# Designing a nanobody against DEHA2F13706p

The target, DEHA2F13706p: MGRKLISSGSTFEKEIGYSRAVVVGEMVFVSGTTGYDYTTMEISDNVIEQADQTIRNIENALVEAGSCLQDVVKVTYILPDASEFERCWPTLRKYFGNIKPAATMISAKLADISMKIEIEVIALKVH

The starting nanobody: QVQLQESGGGLVQPGGSLRLSCAASGRTSGKLAMSWFRQAPGKEREFVATALYSGDNTFYADSVQGRFTVSRDNAKNTVYLQMNSLKPEDTAVYYCAIGPPFSPSYDAAYWGQGTQVTVSS

Here is the predicted structure of the unmutated complex.
């Protein structure tokens, strides 16, 4: 079974040894994603806005991998401040409310203090 | 548009030290990673060090770990690379870059023009 690496072209992919996403058969594994807007190169101070941007960034990676948000079967939310999770619920429901993937939320520090939420997904493509 | 200007390169003897600076100007909203890369003649550009926005999180290539220190001044939008115990293998053009940490596209990163570092006896 071959694998397809979805690359962002980032210099960090080579140095760290990771891919934006990995496709193996029907499965798509999207790397942990944060709320940077890659057109403006900014990140919001608001966790709700970060969650929204993060899921849009994930959707873009899924589309490049031949998938979509409807295909998501597992989601993991990582927030440095667990008390902020409830503020994100309306946004999470907007994207995942009808998809209802298996979910995990944990509280942990992220790579930079500006990051208030990181989201990781696994999708199963529909043929 | 963001512009990056490196400085501080030069000729130094093995075991010596240099300090590189890179100042960012233009629209630099300040929550980007600032990184150093280098390219020796005939080789691919390679990662050297990065300082994430908070400054608490730094990352180094194995080849420079313990000898180089990256730091940044967010008020001045400037990243520094303190290079100690320099070796001939460190000879390269050093580039600074800024962009979202772990960017999904290298096209989102801004790059400087580079500064030459030469380590020779």
């Amino acid at each position: 079974m071959g694998r397809k690496l979805i690359s962002s072209g980032s210099t960090f992919e080579k140095e760290i040894g990771y891919s934006r996403a990995v496709v193996v058969g029907e499965m798509v594994f999207v790397s942990g994603t944060t709320g940077y807007d890659y057109t403006t190169m900014e990140i919001s101070d608001n966790v709700i806005e970060q969650a929204d941007q993060t899921i849009r960034n994930i959707e873009n990676a899924l589309v490049e991998a031949g998938s979509c948000l409807q295909d998501v079967v597992k989601v993991t939310y990582i927030l440095p401040d667990a008390s902020e999770f409830e503020r994100c619920w309306p946004t999470l429901r907007k994207y995942f409310g009808n998809i209802k993937p298996a979910a995990t939320m944990i509280s942990a520090k992220l790579a930079d203090i500006s990051m208030k939420i990181e989201i990781e997904v696994i999708a199963l493509k529909v043929h | 548009q963001v512009q990056l200007q490196e400085s501080g390169g030069g000729l130094v003897q093995p075991g010596g030290s240099l300090r590189l600076s890179c100042a960012a100007s233009g629209r630099t909203s300040g929550k980007l990673a600032m990184s150093w890369f280098r390219q020796a003649p005939g080789k691919e550009r390679e990662f050297v060090a990065t300082a994430l926005y908070s400054g608490d999180n730094t990352f180094y290539a194995d080849s420079v770990q313990g000898r180089f220190t990256v730091s940044r001044d967010n008020a001045k939008n400037t990243v520094y690379l303190q290079m100690n115990s320099l070796k001939p293998e460190d000879t390269a053009v050093y580039y600074c870059a800024i962009g979202p940490p772990f960017s999904p596209s290298y096209d989102a990163a801004y790059w400087g023009q580079g500064t030459q570092v030469t380590v020779s006896s």

On the target, the site spans a helix bearing Thr11 and Phe12, the loop before it, a loop with Tyr36, Tyr38 and Met41, and another around Asp112. Residues belong to the binder unless marked as the target's, and numbering is sequential along each chain, without an antibody scheme.

All structures and outcomes come from comparing computer predictions, not from measurements. Each design is built on and judged against the reference, the best design so far.

## Design 1

What comes of isoleucine in place of Thr50, arginine in place of Ser103 and isoleucine in place of Pro104?

The design is predicted to bind better and becomes the reference. In CDR2, Ile50 rests against target Phe12, as threonine did. CDR3 trades its backbone hydrogen bonds to target Ser8 for new contacts: Arg103 bonds to target Tyr38, while Ile104 meets target Phe12 and bonds through its backbone to target Thr11. Isoleucine's backbone NH, which proline lacks, may help, but no mutation can be credited alone.

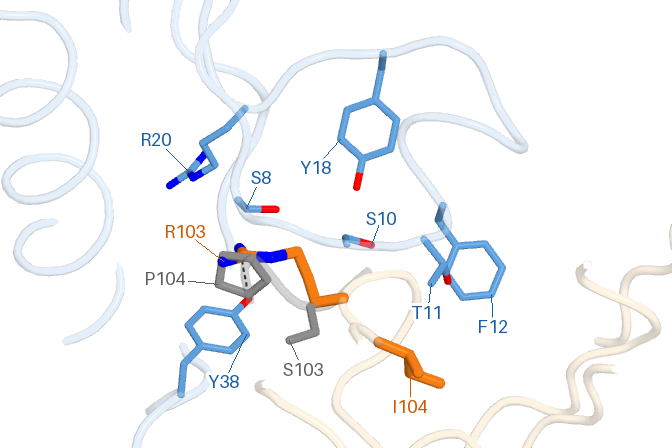
Positions 103 and 104 near target Thr11, Phe12 and Tyr38, with the old binder laid onto the new pose (old side chains gray, new orange, target blue). Only one of the repeated predictions is pictured each time, with dashes for its possible hydrogen bonds; the discussion ignores those that don't recur across predictions.

## Design 2

How does arginine in place of Ile104 fare?

It is expected to reduce affinity sharply, and no reliable binding pose emerges. Isoleucine lies against target Phe12, so a long, charged side chain probably suits this hydrophobic spot poorly.

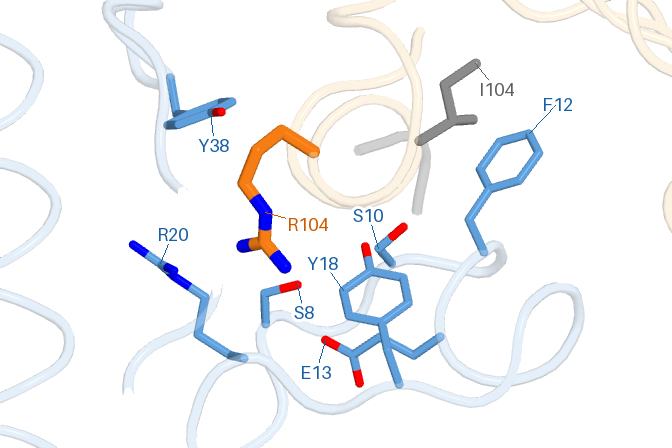
Arginine in place of Ile104, overlaid on the reference pose near target Phe12 and Arg20.

## Design 3

What about proline in place of Ile104 and aspartate in place of Ser105?

The pair is predicted to bind worse, with an uncertain pose. Proline may disrupt the backbone bonding to target Thr11, while aspartate brings a charge where serine touches target Gly9. Either could be responsible.

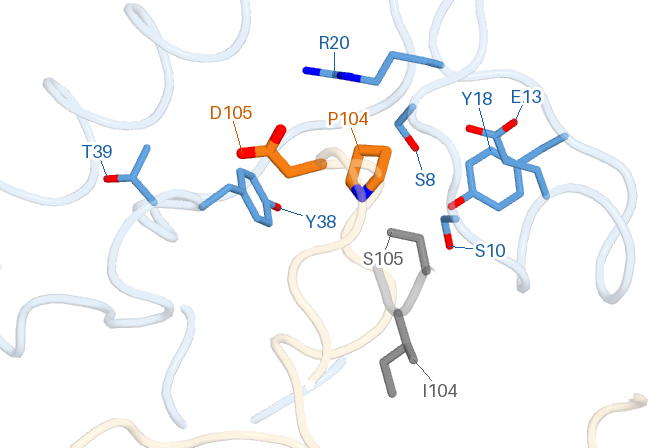
Pro104 and Asp105, overlaid on the reference pose near target Ser8, Ser10 and Arg20.

## Design 4

What follows from valine in place of Leu32 and aspartate in place of Pro100?

Predicted binding is far worse, and the nanobody cannot be placed with confidence. In the reference, CDR1's Leu32 touches target Met41, and CDR3's Pro100 nestles among target Tyr36, Tyr38 and Met41. Burying a charge there is probably costly, though the shorter valine may contribute.

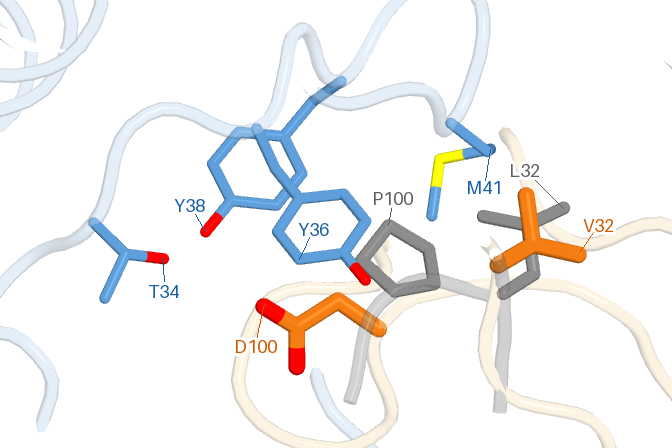
Val32 and Asp100 with target Tyr36, Tyr38 and Met41.

## Design 5

How do isoleucine in place of Leu52 and glutamate in place of Ile104 perform?

They are expected to reduce affinity greatly, leaving no dependable pose. Leu52 sits against target Ala111 and Asp112, where different branching may fit less well. Glutamate, like arginine earlier, puts a charge at a position that faces target Phe12, but its effect is not isolated.

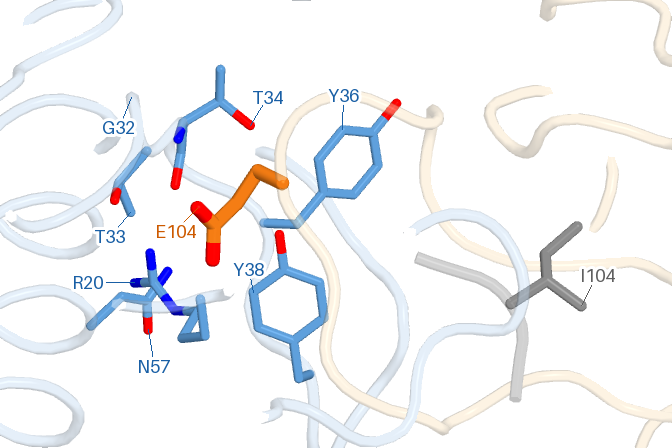
Glutamate in place of Ile104, overlaid on the reference pose near target Arg20, Tyr36 and Tyr38.

## Design 6

What does leucine in place of Phe102 do?

This design is predicted to bind worse. The CDR3 residue keeps its contact with target Phe12 and its backbone bond to target Tyr18, but loses target Ile16 and the bond to target Ser10. The larger aromatic ring seems to span this face of the helix better.

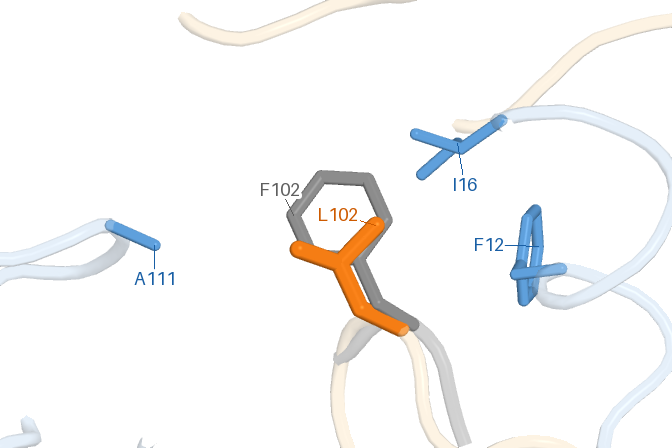
Leucine in place of Phe102 beside target Phe12 and Ile16.

## Design 7

What happens with arginine in place of Ser54 and methionine in place of Arg103?

Affinity is expected to fall. Arg54 still touches target Ile113 but lacks serine's backbone bond to target Asp112. Met103 stays against target Tyr38 without hydrogen bonding to it. Removing the positive charge near target Arg20 apparently does not offset these losses.

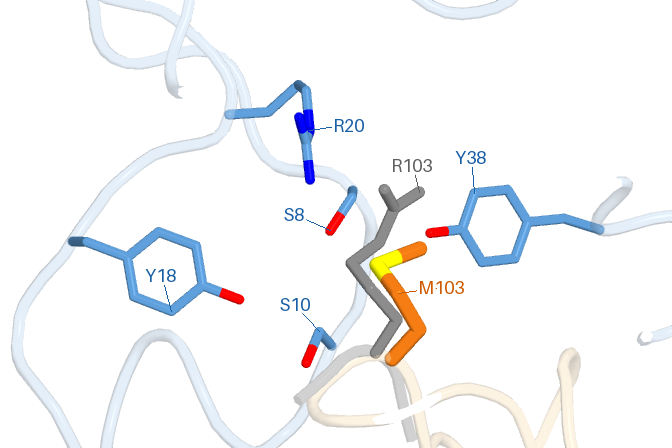
Methionine in place of Arg103 near target Arg20 and Tyr38.

## Design 8

What of phenylalanine in place of Tyr53, serine in place of Pro100 and threonine in place of Ala108?

The trio is predicted to bind far worse, and its pose is unresolved. Tyr53 bonds to target Asp112 through its backbone, and Ala108 only grazes target Met41. That makes the loss of proline's fit against target Tyr36, Tyr38 and Met41 a plausible but unproven cause.

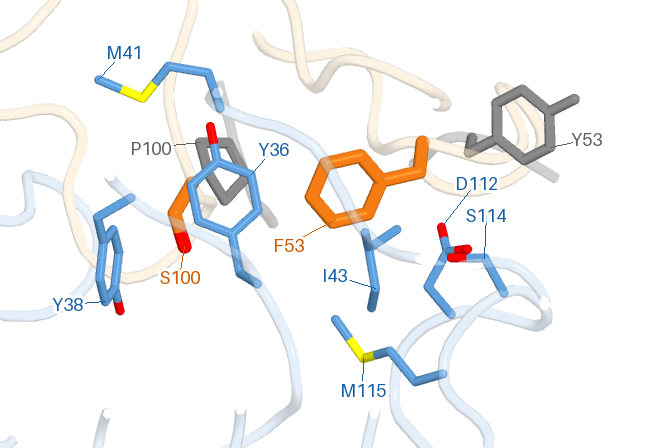
Phe53 and Ser100 with target Tyr36, Tyr38, Met41 and Asp112.

## Design 9

How do arginine in place of Leu52, phenylalanine in place of Pro101 and phenylalanine in place of Arg103 fare?

A large drop in affinity is predicted, with no trustworthy pose. Arg52 adds charge where leucine packed, Phe101 may crowd proline's place against target Tyr36 and Met115, and Phe103 cannot reproduce arginine's hydrogen bond to target Tyr38. Their shares cannot be separated.

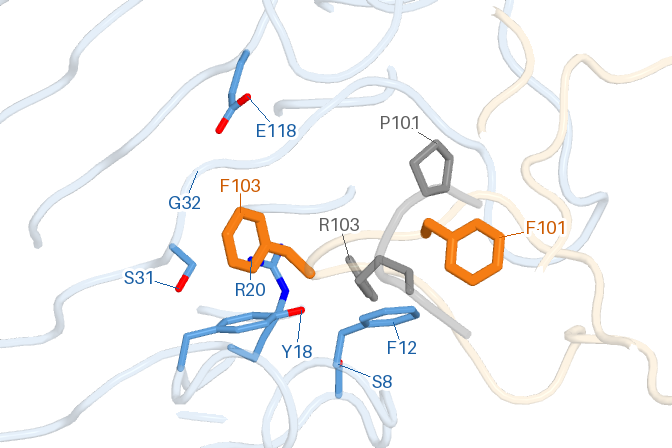
Phe101 and Phe103, overlaid on the reference pose near target Phe12, Tyr18 and Arg20.

## Design 10

What is the effect of glycine in place of Leu52?

It is predicted to bind far worse, without a settled pose. Glycine removes the side chain that meets target Ala111 and Asp112, and may also loosen CDR2.

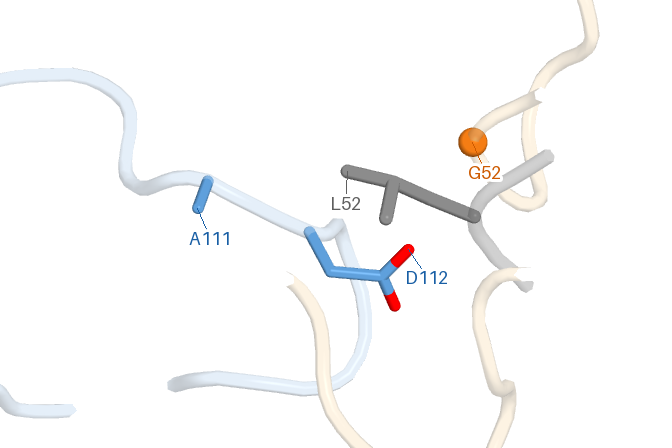
Glycine in place of Leu52 beside target Ala111 and Asp112.

## Design 11

And alanine in place of Leu52?

Alanine is expected to reduce affinity, though less severely than glycine. It reaches target Asp112 but not target Ala111, and Ser54 loses its backbone bond to that aspartate. New CDR3 contacts with target Ser10 and Thr11 do not compensate, suggesting that leucine's bulk matters.

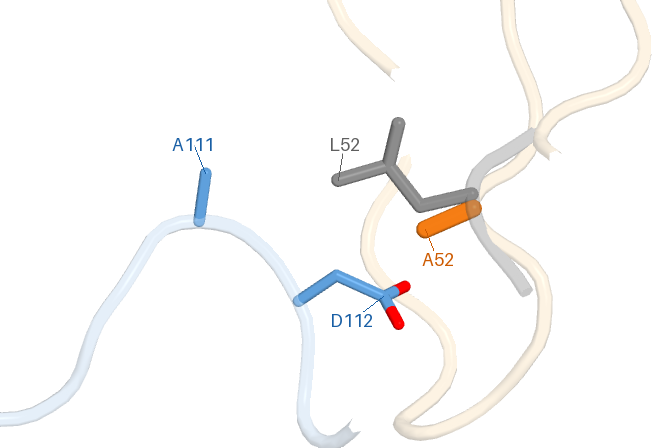
Alanine in place of Leu52 beside target Ala111 and Asp112.

## Design 12

What results from valine in place of Pro101 and threonine in place of Ile104?

Binding is predicted to be much worse, and the new contacts are uncertain. Pro101 may hold the loop in shape against target Tyr36 and Met115, while threonine offers target Phe12 less hydrophobic surface than isoleucine. Both losses could matter.

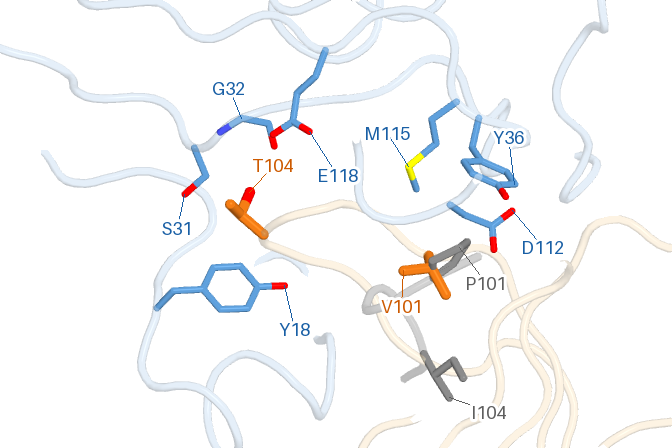
Val101 and Thr104, overlaid on the reference pose near target Tyr18, Tyr36 and Met115.

## Design 13

What about asparagine in place of Leu32, tyrosine in place of Ser105 and methionine in place of Ala109?

Together they are expected to reduce affinity steeply, and no convincing pose appears. Asparagine makes a contact with target Met41 polar. The other mutations add bulk where Ser105 meets target Gly9 and Ala109 brushes target Met41. Any of these might spoil the fit.

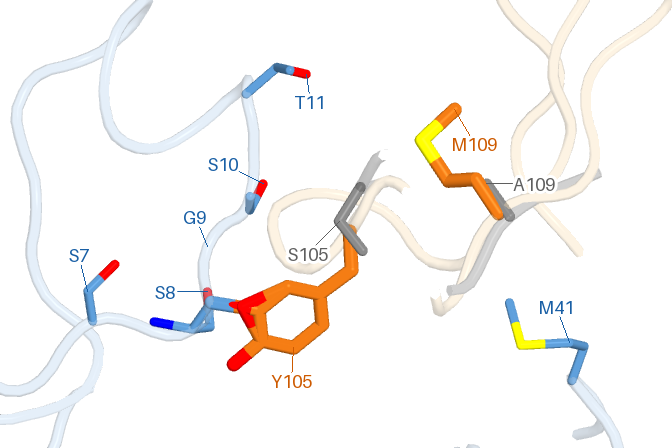
Tyr105 and Met109 with target Gly9, Ser10 and Met41.

## Design 14

What do proline in place of Ser29 and serine in place of Tyr53 do?

They are expected to enhance affinity, and both join the reference. Ser53 keeps the backbone bond to target Asp112 and adds side-chain hydrogen bonds to target Asp112 and Ser114. Ser29 hardly reached target Glu42, and Pro29 has no lasting contact. Nearby, Arg27 gains bonds to the backbone of target Thr40 and Met41, while in CDR2 Ser54 loses its bond to target Asp112.

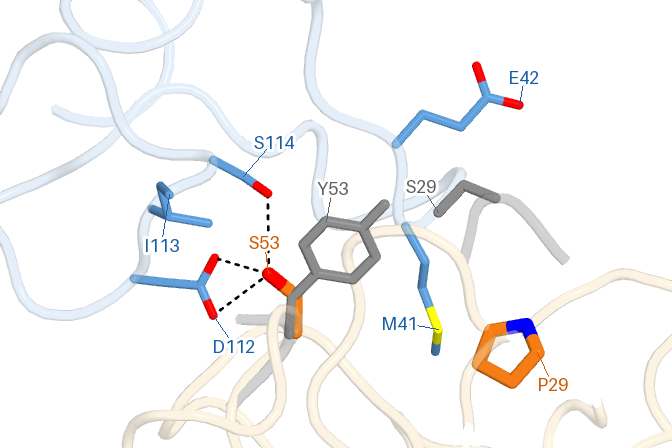
Pro29 and Ser53 with target Glu42, Asp112 and Ser114.

## Design 15

What happens with tyrosine in place of Ser53?

This reversal is predicted to bind worse. Position 53 keeps only its backbone bond to target Asp112, and although Ser54 regains contacts, Arg27 and Lys31 lose some. Since Pro29 stays, the comparison isolates a benefit of serine, whose short reach probably suits bonding to target Asp112 and Ser114.

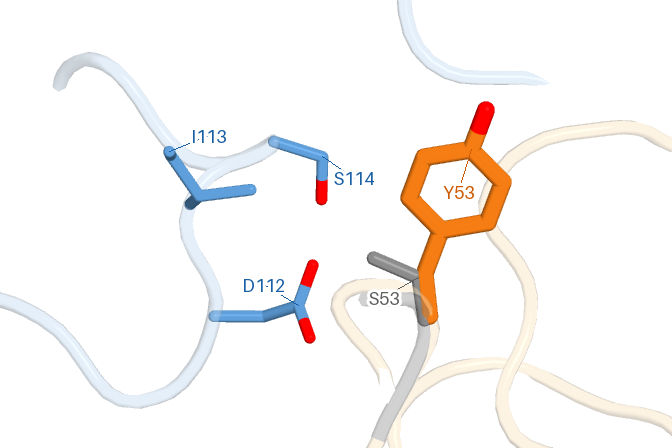
Tyrosine in place of Ser53 near target Asp112, Ile113 and Ser114.

## Design 16

How does asparagine in place of Tyr110 perform?

It is predicted to bind better and is carried forward. Both side chains touch target Met41 from the end of CDR3, and Tyr106 gains a contact with target Thr11. The loop may settle differently, but the contacts do not clearly explain the gain.

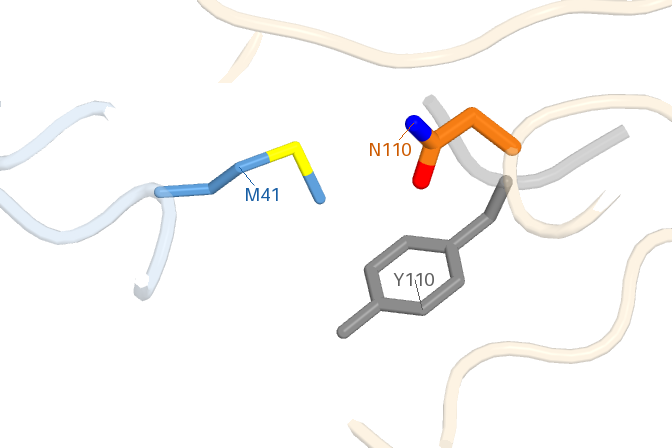
Asparagine in place of Tyr110 beside target Met41.

## Design 17

What comes of leucine in place of Ile98?

Predicted affinity is about the same, so the reference keeps isoleucine. At the base of CDR3, either side chain merely skims target Met41, which probably explains the indifference.

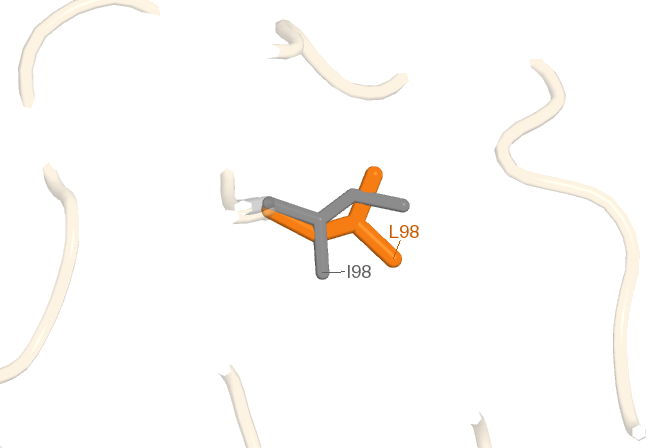
Leucine in place of Ile98, with no target residue close enough to draw.

## Design 18

What of glycine in place of Leu52, tyrosine in place of Ser53 and serine in place of Arg103?

The combination is predicted to bind far worse, with no reliable pose. It removes leucine's contact with target Asp112, the serine hydroxyl that bonds to target Asp112 and Ser114, and arginine's reach to target Tyr38. The first two mutations are each unfavorable alone, so the third's share is unclear.

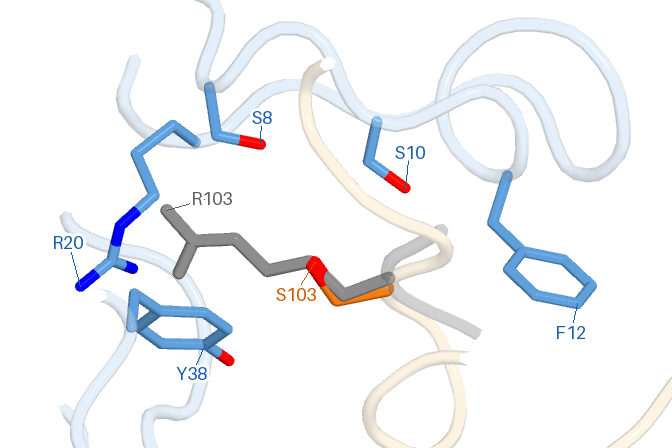
Serine in place of Arg103 near target Ser10, Arg20 and Tyr38.

## The final nanobody

Design 16 is the best overall and is predicted to bind far better than the start, with a confidently modelled interface. Its new residues are Pro29, Ile50, Ser53, Arg103, Ile104 and Asn110.

Its sequence: QVQLQESGGGLVQPGGSLRLSCAASGRTPGKLAMSWFRQAPGKEREFVAIALSSGDNTFYADSVQGRFTVSRDNAKNTVYLQMNSLKPEDTAVYYCAIGPPFRISYDAANWGQGTQVTVSS

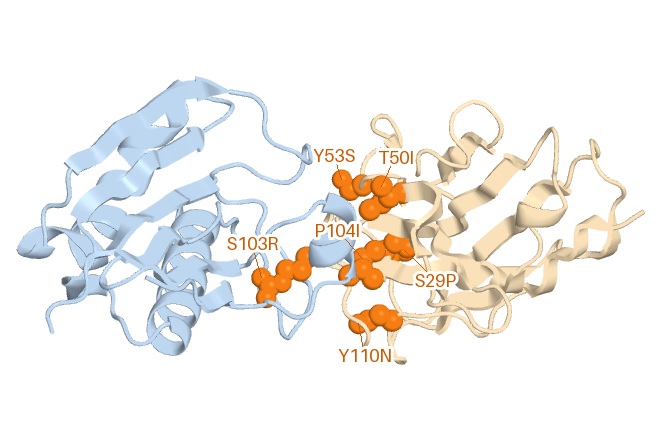
The final complex, with the target pale blue, the binder pale orange and side chains that differ from the start as orange spheres.

## What does this target want from a binder?

The predictions favor a CDR3 that lays nonpolar side chains on the target's aromatic residues. Phe102 and Ile104 cover target Phe12, and each is supported by a single mutation. Pro100 and Pro101 meet target Tyr36, Arg103 bonds to target Tyr38, and outside CDR3, Leu32 and Ile50 touch target Met41 and Phe12 respectively, though the evidence for these comes only from combined mutations.

Beside target Asp112, the predictions favor leucine's bulk at position 52 and a small hydrogen-bonding serine at 53. They also prefer asparagine to tyrosine at 110. They weigh against charge at 104, smaller side chains at 52 or 102 and tyrosine at 53, and, less certainly, against replacing either proline at 100 or 101.